# Mutating a nanobody against the molybdopterin converting factor small subunit

The target was the molybdopterin converting factor small subunit from Bacillota.

Target sequence: MKVKVRLTGLLAASCGFREKIVELPNDFTIAEAITFMNIPVSGIWIKSSVNGSLKNKSYVLQESDELYLFPIGGGG

Starting nanobody, numbered sequentially along the chain: QVQLVESGGGLVQAGGSLKVSCAASGRTVSDYTMAWFRQAPGKEREFVSGINTDGILFYADSVKGRFTISRDNTKNTVSLQMDSLKPEDTAVYYCAAYGIDTGGGGGRGYLQYWGQGTQVTVSS

The two are predicted to dock like this:
Amino acid sequence: MKVKVRLTGLLAASCGFREKIVELPNDFTIAEAITFMNIPVSGIWIKSSVNGSLKNKSYVLQESDELYLFPIGGGG
Amino acid sequence: QVQLVESGGGLVQAGGSLKVSCAASGRTVSDYTMAWFRQAPGKEREFVSGINTDGILFYADSVKGRFTISRDNTKNTVSLQMDSLKPEDTAVYYCAAYGIDTGGGGGRGYLQYWGQGTQVTVSS
């Protein structure tokens, strides 16, 4: 399945990309995609949205979804 | 740019075993998430197995317990040991690599690379 993955802020800087259409395994959750792609989330809080709506990381991605990952401040 | 070449495909009877391998050139396999996909005639390409840069393993439910992915950094290969093969496993098996390409010219980015595939045929 193809998913557009978008990153912002420190997460984009750490990963070295801001946006990419990636072919991922069918039925992957957001959490599995993060681990599979080696997106470095250790020590930071992130939120995820799909097609403009916030989703928890157990959400199962669908073909042509736009997955947006962004860091949030923990002390705020 | 990384180049990927699959090998080890062939004809095997149901219940048999086969090992397919993916050799990478240009880059080290441990720097990428490496994966196997397969495509049977008339079907969409489907995920089989993967191993990320940290060594975390992924398996499709249909192959879990029968297939084993491994990485050999000395040979710069990723292999898929396929046991208890079924006719439903018949497909072209593709190797894929996911990661940041630091090559020249067009800038850096997250890229996916694909091999040309190797045919696995399981007869009943």

Every structure and outcome here came from a model's prediction, and none from an experiment.

## Variant 1: F58W

F58W rendered the binder more potent in predicted binding. In CDR2, F58 had rested against target F28, T35 and F36, and tryptophan kept the same partners. Its larger ring probably covered this largely aromatic patch more fully. Elsewhere, binder I100 gained contact with target P40, while binder N52 and I56 loosened from target N38 and T35, respectively. This variant became the current lead.

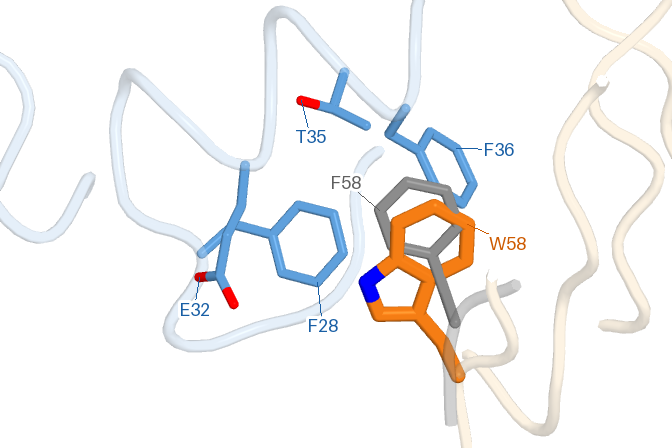
F58W beside target F28, E32, T35 and F36, with the old side chain gray, the new one orange and target residues blue. Here and below, any dashes link polar atoms that lie close in one sampled model; only those that persist from model to model count as bonds in the text.

## Variant 2: N52D+G99E

Looking at N52D+G99E, the computed binding verdict was strongly unfavorable. Binder N52 in CDR2 had only grazed target T35 and N38, and G99 in CDR3 had grazed target M37. The model could not place the variant reliably, so there were no new contacts to read. Acidic side chains may have been costly beside these uncharged residues, but neither mutation could be blamed individually. Both were dropped.

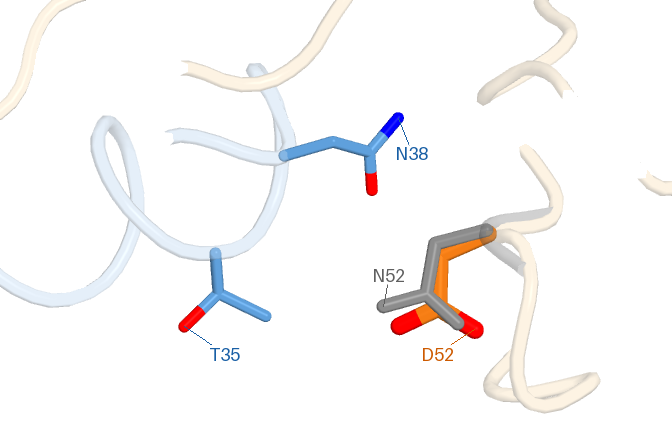
N52D near target T35 and N38, with the variant laid onto the current lead's pose.

## Variant 3: Y32Q

In terms of predicted binding, Y32Q made the binder inferior to the current lead. Y32 in CDR1 had brushed target N38, and glutamine found no lasting partner. The clearer losses were in CDR3, where I100 left target P40 and Y110 lost its hydrogen bond to the backbone of target M37. The aromatic ring may therefore have supported the neighboring loop. Y32 was retained.

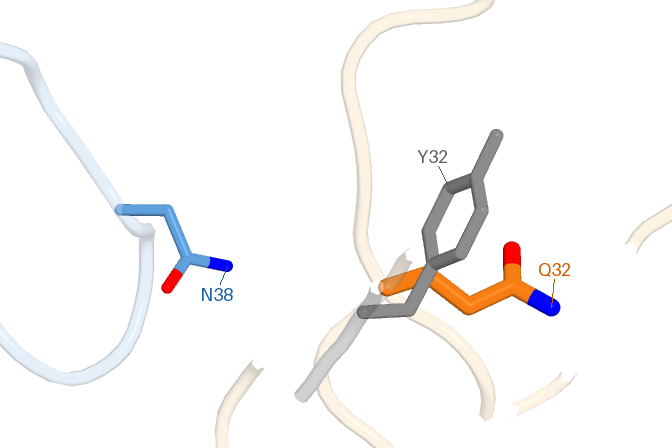
Y32Q beside target N38.

## Variant 4: W58L+Y98W+Y110V

For W58L+Y98W+Y110V, the model expected binding to fall sharply. Besides W58, this altered the CDR3 tyrosines. Y98 had lain against target V22, E23 and F36, hydrogen bonding to the E23 backbone, while Y110 had covered target F17, K20, V22 and M37. No dependable bound arrangement emerged. Leucine and valine plausibly offered too little surface, and tryptophan lacked the hydroxyl of Y98, though these effects could not be separated. The lead stood.

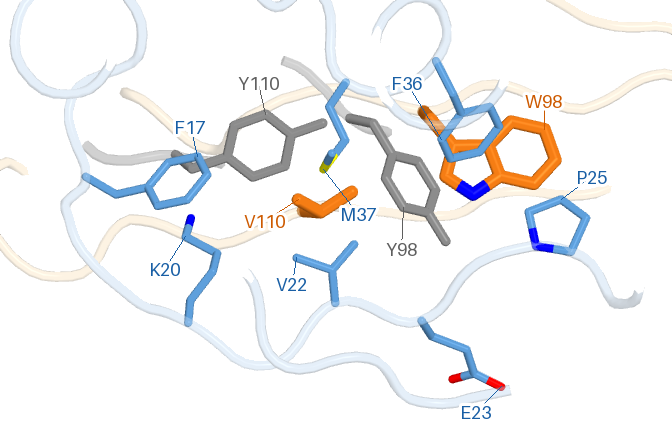
Y98W and Y110V among target F17, K20, V22, E23, F36 and M37.

## Variant 5: Y32G+Y110F

Y32G+Y110F rendered the binder less potent in the model and was set aside. Binder G32 still skimmed target N38, as the tyrosine had. Binder F110, however, lost the hydrogen bond to the target M37 backbone and most of the packing, keeping only faint contact with target K20. Phenylalanine is tyrosine without its hydroxyl, so that group may have held the ring in place. Removing the ring at binder position 32 could also have contributed.

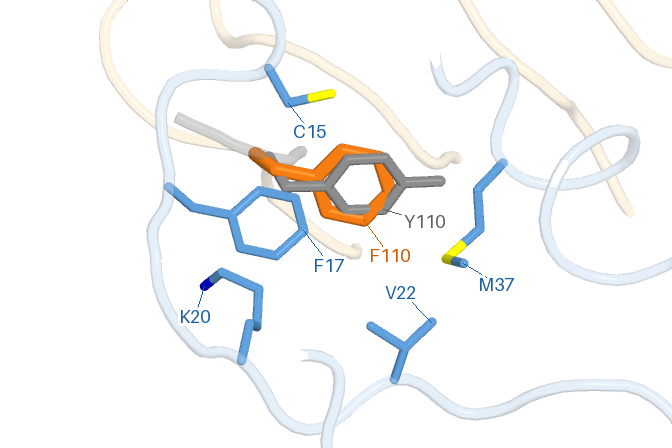
Y110F among target C15, F17, K20, V22 and M37.

## Variant 6: T33I+N52F+T102P

The predicted binding verdict on T33I+N52F+T102P was very unfavorable, and the lead was unchanged. T33 in CDR1 had sat against target F36 and hydrogen bonded to its backbone and to target N38. Isoleucine is branched like threonine, but its side chain cannot form such bonds. Binder N52 had made only marginal contact, and T102 in CDR3 nothing persistent. The variant's position on the target was uncertain, so the lost hydroxyl remained one suspect, alongside the bulky phenylalanine and rigid proline.

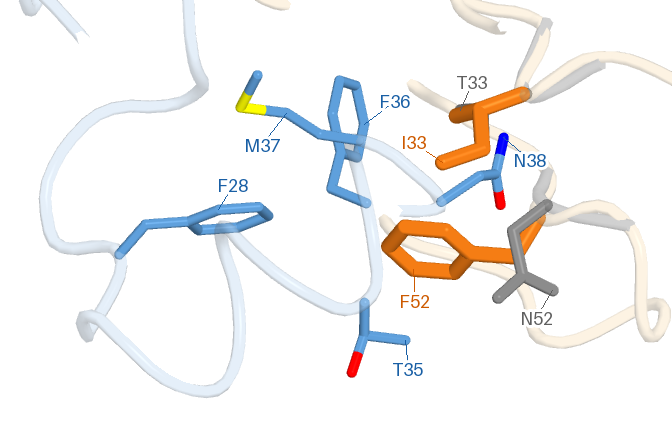
T33I and N52F near target T35, F36 and N38, with the variant superimposed on the current lead's pose.

## Variant 7: G109L+Y110D+Q112S

For modelled binding, G109L+Y110D+Q112S left the binder far inferior to the current lead. In CDR3, G109 had brushed target G16 and F17, and leucine gained packing and a backbone-to-backbone hydrogen bond with target C15. But binder D110 scarcely reached target K20, and S112 gave up the glutamine's contact with target V22 and its hydrogen bond to the target E23 backbone. The losses from these short polar side chains apparently outweighed the gain. Nothing was carried forward.

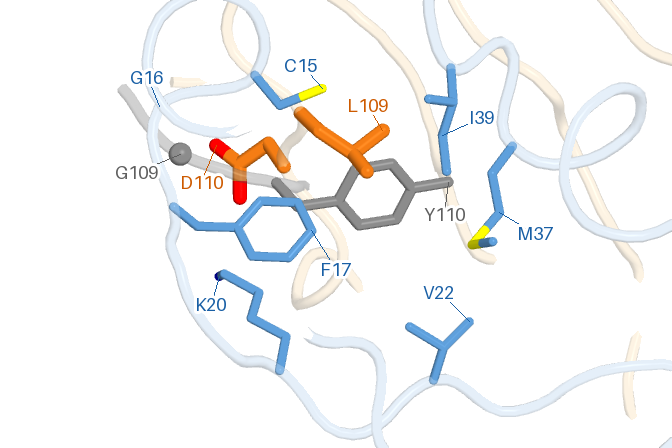
Y110D and G109L among target C15, G16, F17, K20, V22 and M37.

## Variant 8: G99Y

For G99Y, the model expected binding to fall. Binder G99 had lightly touched target M37, whereas the much larger tyrosine made no stable contact, and neighboring I100 lost target P40. Glycine takes little room and permits backbone angles that other residues resist, so replacing it may have distorted this part of CDR3. The glycine stayed.

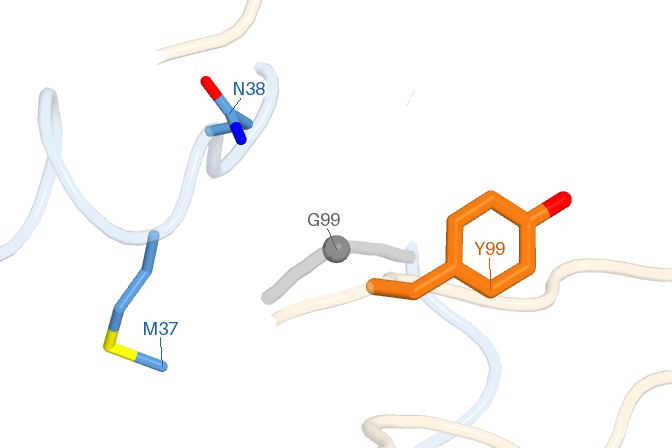
G99Y beside target M37 and N38.

## Variant 9: Y32F+T102I

Y32F+T102I rendered the binder neither more nor less potent in predicted binding, and it was not adopted. Binder F32 grazed target N38 just as Y32 had, and position 102 still had no regular partner. This fitted the idea that the ring at position 32 mattered more than its hydroxyl. Binder I100 lost target P40 here too, so that loss alone was unlikely to explain the earlier declines.

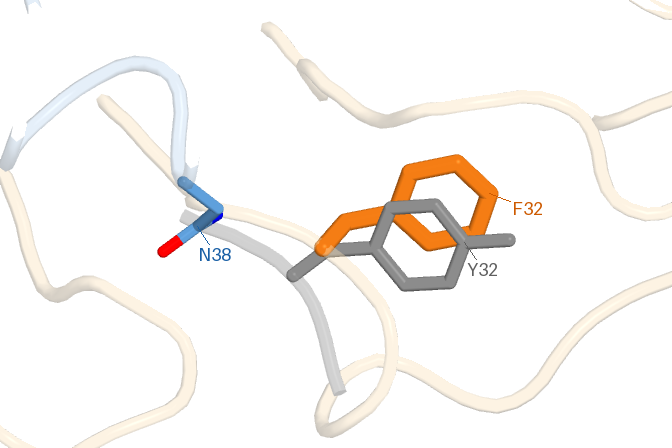
Y32F beside target N38.

## Variant 10: T33I+Y110I

Looking at T33I+Y110I, the modelled binding verdict was heavily unfavorable. Both mutations removed a binder hydroxyl: T33 had hydrogen bonded to target F36 and N38, and Y110 to the intervening M37. The model found no convincing way to seat the variant. Hydrophobic bulk seemed a poor substitute for polar anchoring along this stretch of the target, and the pair was discarded.

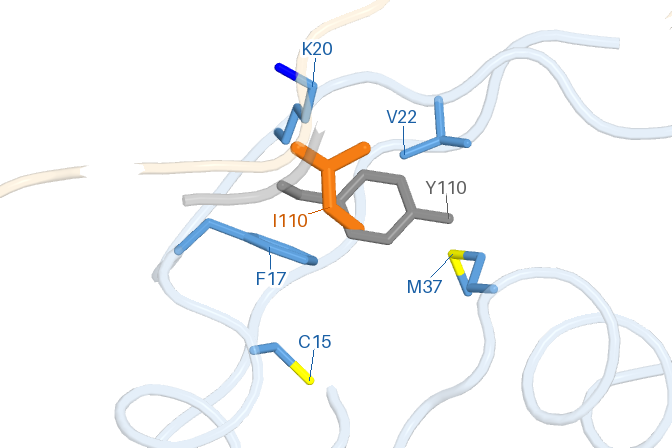
Y110I among target C15, F17, K20, V22 and M37.

## Variant 11: T33I+I100V+Y110I

In terms of expected binding, T33I+I100V+Y110I put the binder far below the current lead. It repeated the previous pair and shortened binder I100, which had leaned on target C15 and P40. Again the complex was too uncertain to interpret. Because the pair had already fared so poorly, this revealed little about valine itself. The lead remained.

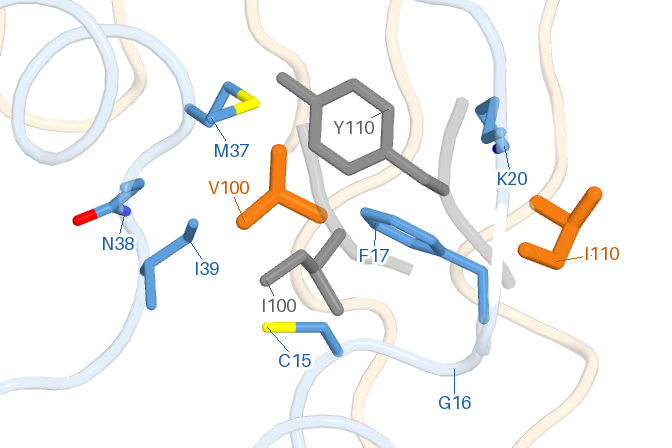
Y110I and I100V near target C15, F17, K20, M37 and N38.

## Variant 12: W58F+I100T+T102P

With W58F+I100T+T102P, binding was expected to fall, and the mutations were not kept. Binder F58 still met target F28, T35 and F36, but with a smaller ring. Binder T100, smaller and more polar than isoleucine, lost target P40 and hardly reached C15, while position 102 stayed out of regular contact. Binder I56 regained target T35, and Q112 added a hydrogen bond to the target I21 backbone. These gains apparently did not offset the reduced hydrophobic surface or any strain from proline.

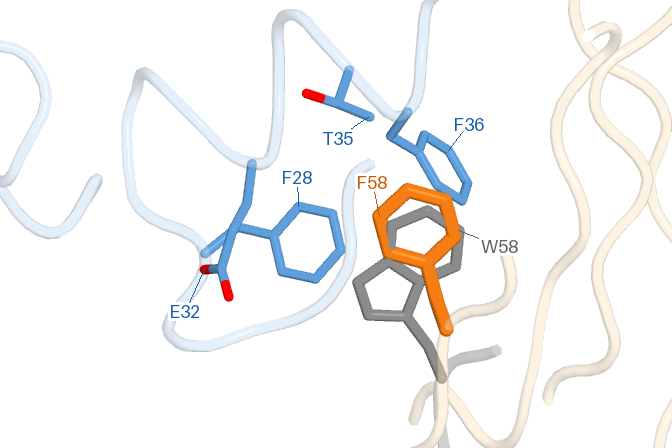
W58F beside target F28, E32, T35 and F36.

## Variant 13: I100R+Q112W

I100R+Q112W rendered the binder much less potent in the prediction. Arginine brought a charge to where binder I100 had met the nonpolar target residues C15 and P40. Tryptophan put a bulky ring where slender Q112 had lain along target V22 and bonded to the E23 backbone. Either could have disrupted the fit, but without a trustworthy bound structure the cause stayed open. Both were rejected.

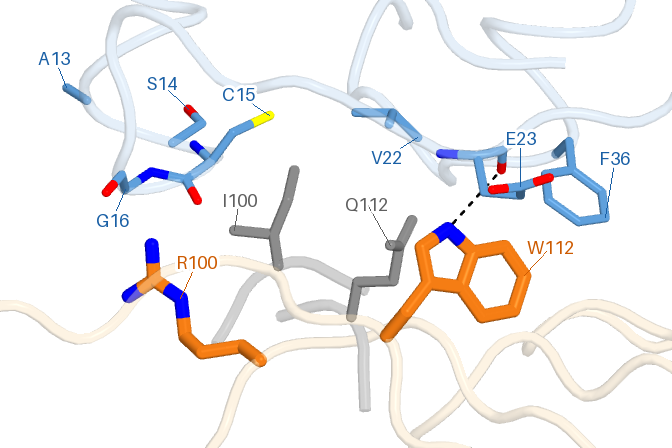
Q112W and I100R near target S14, C15, G16, V22 and E23.

## Variant 14: I56Y+G109S+Y110R

On I56Y+G109S+Y110R, the computed binding verdict was strongly unfavorable. Binder I56 in CDR2 had only skimmed target T35, and G109 had been similarly marginal, whereas Y110 had been closely engaged. Trading its ring for a flexible positive side chain next to the positive target K20 was a plausible cause. The model could not settle on a placement, however, and no mutation was isolated. The lead held.

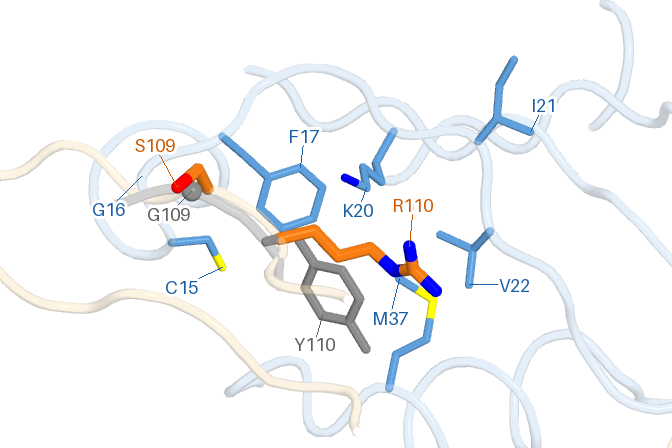
Y110R and G109S near target G16, F17, K20 and M37, with the variant laid onto the current lead's pose.

## Variant 15: T33Y+Y98T+Y110R

As for predicted binding, T33Y+Y98T+Y110R made the binder far inferior to the current lead. Each original residue had combined packing with a hydrogen bond to the target backbone, at F36, E23 and M37, respectively. No reliable complex was obtained. Positions 33 and 98 of the binder still carried hydroxyls, but at very different reaches, which probably could not reproduce the old geometry. The variant was dropped.

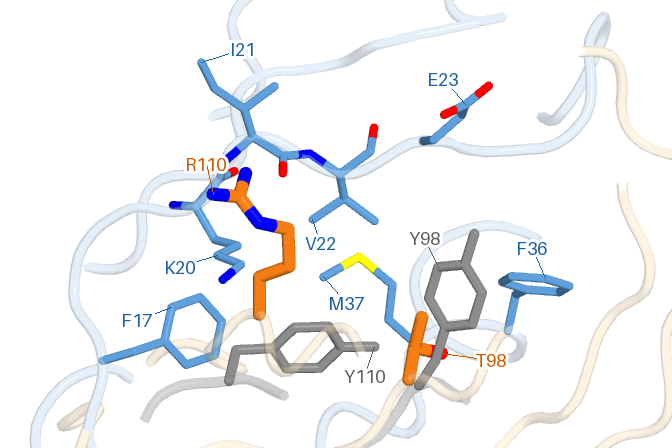
Y110R and Y98T near target K20, V22, E23, F36 and M37, with the variant superimposed on the current lead's pose.

## Variant 16: G106L+G107A+G109S

For G106L+G107A+G109S, the model expected binding to rise. In CDR3, L106 and A107 had no lasting target contact, like the glycines before them, and position 109 merely shifted its light touch from target G16 and F17 to C15 and G16. The gains lay elsewhere: binder R108 settled against target S14, and Q112 hydrogen bonded to the target I21 backbone. Replacing glycines may have stiffened this flexible stretch in a useful shape. All three mutations entered the lead together.

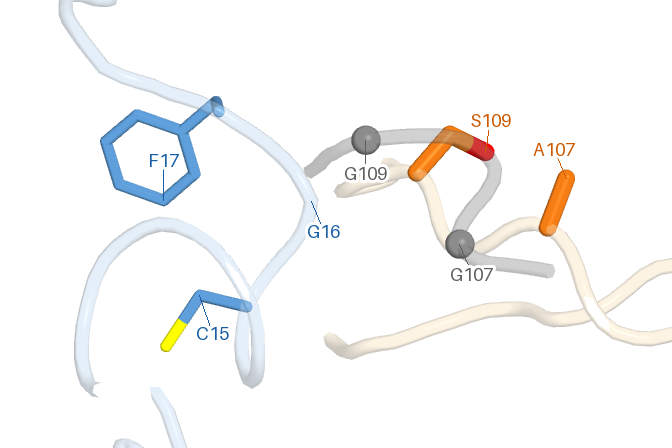
G109S and G107A near target C15, G16 and F17.

## Variant 17: T33V+R108L+Y110Q

T33V+R108L+Y110Q rendered the binder far less potent in modelled binding. Binder V33 kept its contact with target F36 but lost threonine's hydrogen bonds, L108 let go of target S14, and Q110 only grazed target K20. Binder D31, Y98 and L111 picked up target N38, M37 and F17, respectively, while binder W58, Y98 and I100 lost packing against target T35, E23 and P40. This rearrangement seemingly could not replace the missing anchors, and the lead was retained.

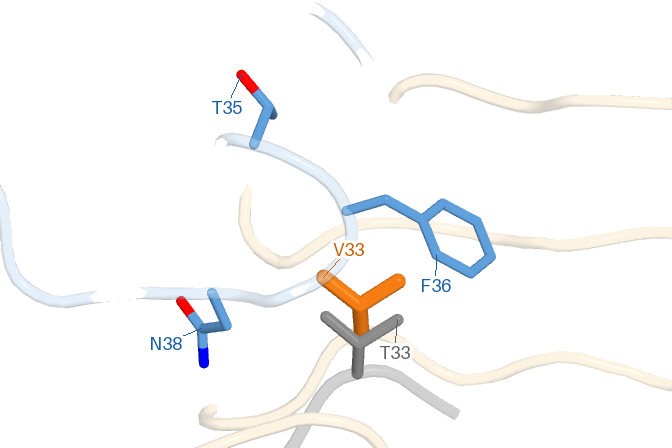
T33V beside target T35, F36 and N38.

## Variant 18: I56R+Q112E

Looking at I56R+Q112E, the predicted binding verdict was favorable. Binder I56 had scarcely reached target T35, whereas the longer, positive arginine formed a salt bridge with target E32. Binder E112 preserved the contact with target V22 and the hydrogen bond to the E23 backbone, but lost the bond to target I21. The salt bridge was the likelier source of the gain, although neither mutation was tried alone. Both joined the lead.

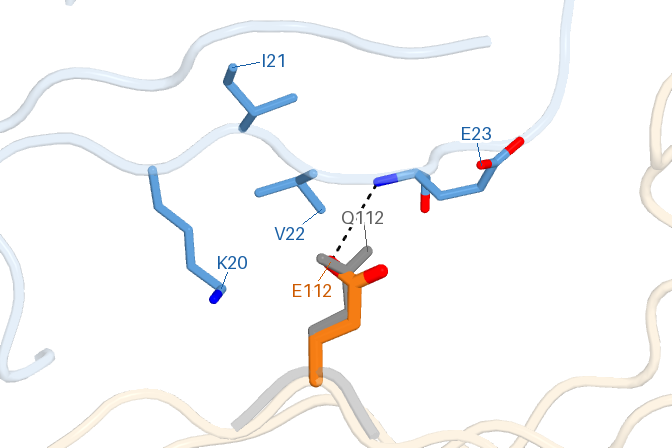
Q112E beside target K20, I21, V22 and E23.

## Variant 19: W58F

In terms of computed binding, W58F made the binder inferior to the current lead. Phenylalanine still met target F28 and F36 but no longer lay against T35. This single reversal mirrored the first variant, supporting the inference that the larger ring suited the patch better. W58 was kept.

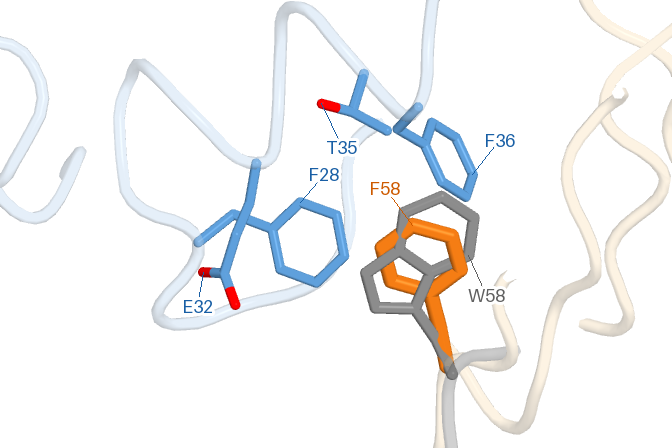
W58F among target F28, E32, T35 and F36.

## The final design and what the target wants

The best design carried I56R+F58W+G106L+G107A+G109S+Q112E and was predicted to bind far better than the starting nanobody, with a confidently modelled interface.

Final sequence: QVQLVESGGGLVQAGGSLKVSCAASGRTVSDYTMAWFRQAPGKEREFVSGINTDGRLWYADSVKGRFTISRDNTKNTVSLQMDSLKPEDTAVYYCAAYGIDTGGGLARSYLEYWGQGTQVTVSS

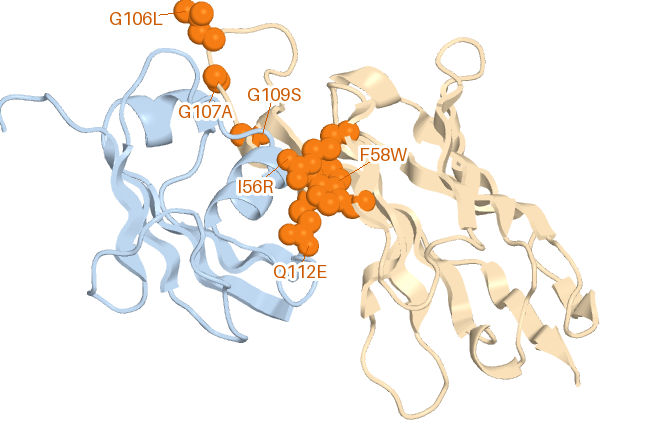
The whole final complex, with the target pale blue, the binder pale orange and side chains that differ from the start as orange spheres.

The predictions favored aromatic cover around target F36, supplied by binder F47, W58 and Y98. Tryptophan over phenylalanine at position 58 was the best-supported preference, having been isolated in both directions. They also favored side chains that both packed and hydrogen bonded to the target backbone: threonine at binder position 33, tyrosine at 98 and 110, and glutamine or glutamate at 112. These positions were only mutated in combinations, so their individual importance remained an inference.

Around that core, the favored binder had hydrophobic I100 against target C15 and P40, with R56 and framework R45 forming salt bridges to target E32 and E23, respectively. Its framework contacts were never varied. Loop shape appeared to count as well: the predictions preferred an aromatic ring at binder position 32, glycine at 99, and leucine, alanine and serine together at 106, 107 and 109.

They argued against removing the hydroxyl at binder position 33 or 110, shrinking the contacting rings, enlarging G99, or making position 100 polar or charged. Every variant that replaced Y110 was predicted to bind worse, even those that gained contacts elsewhere.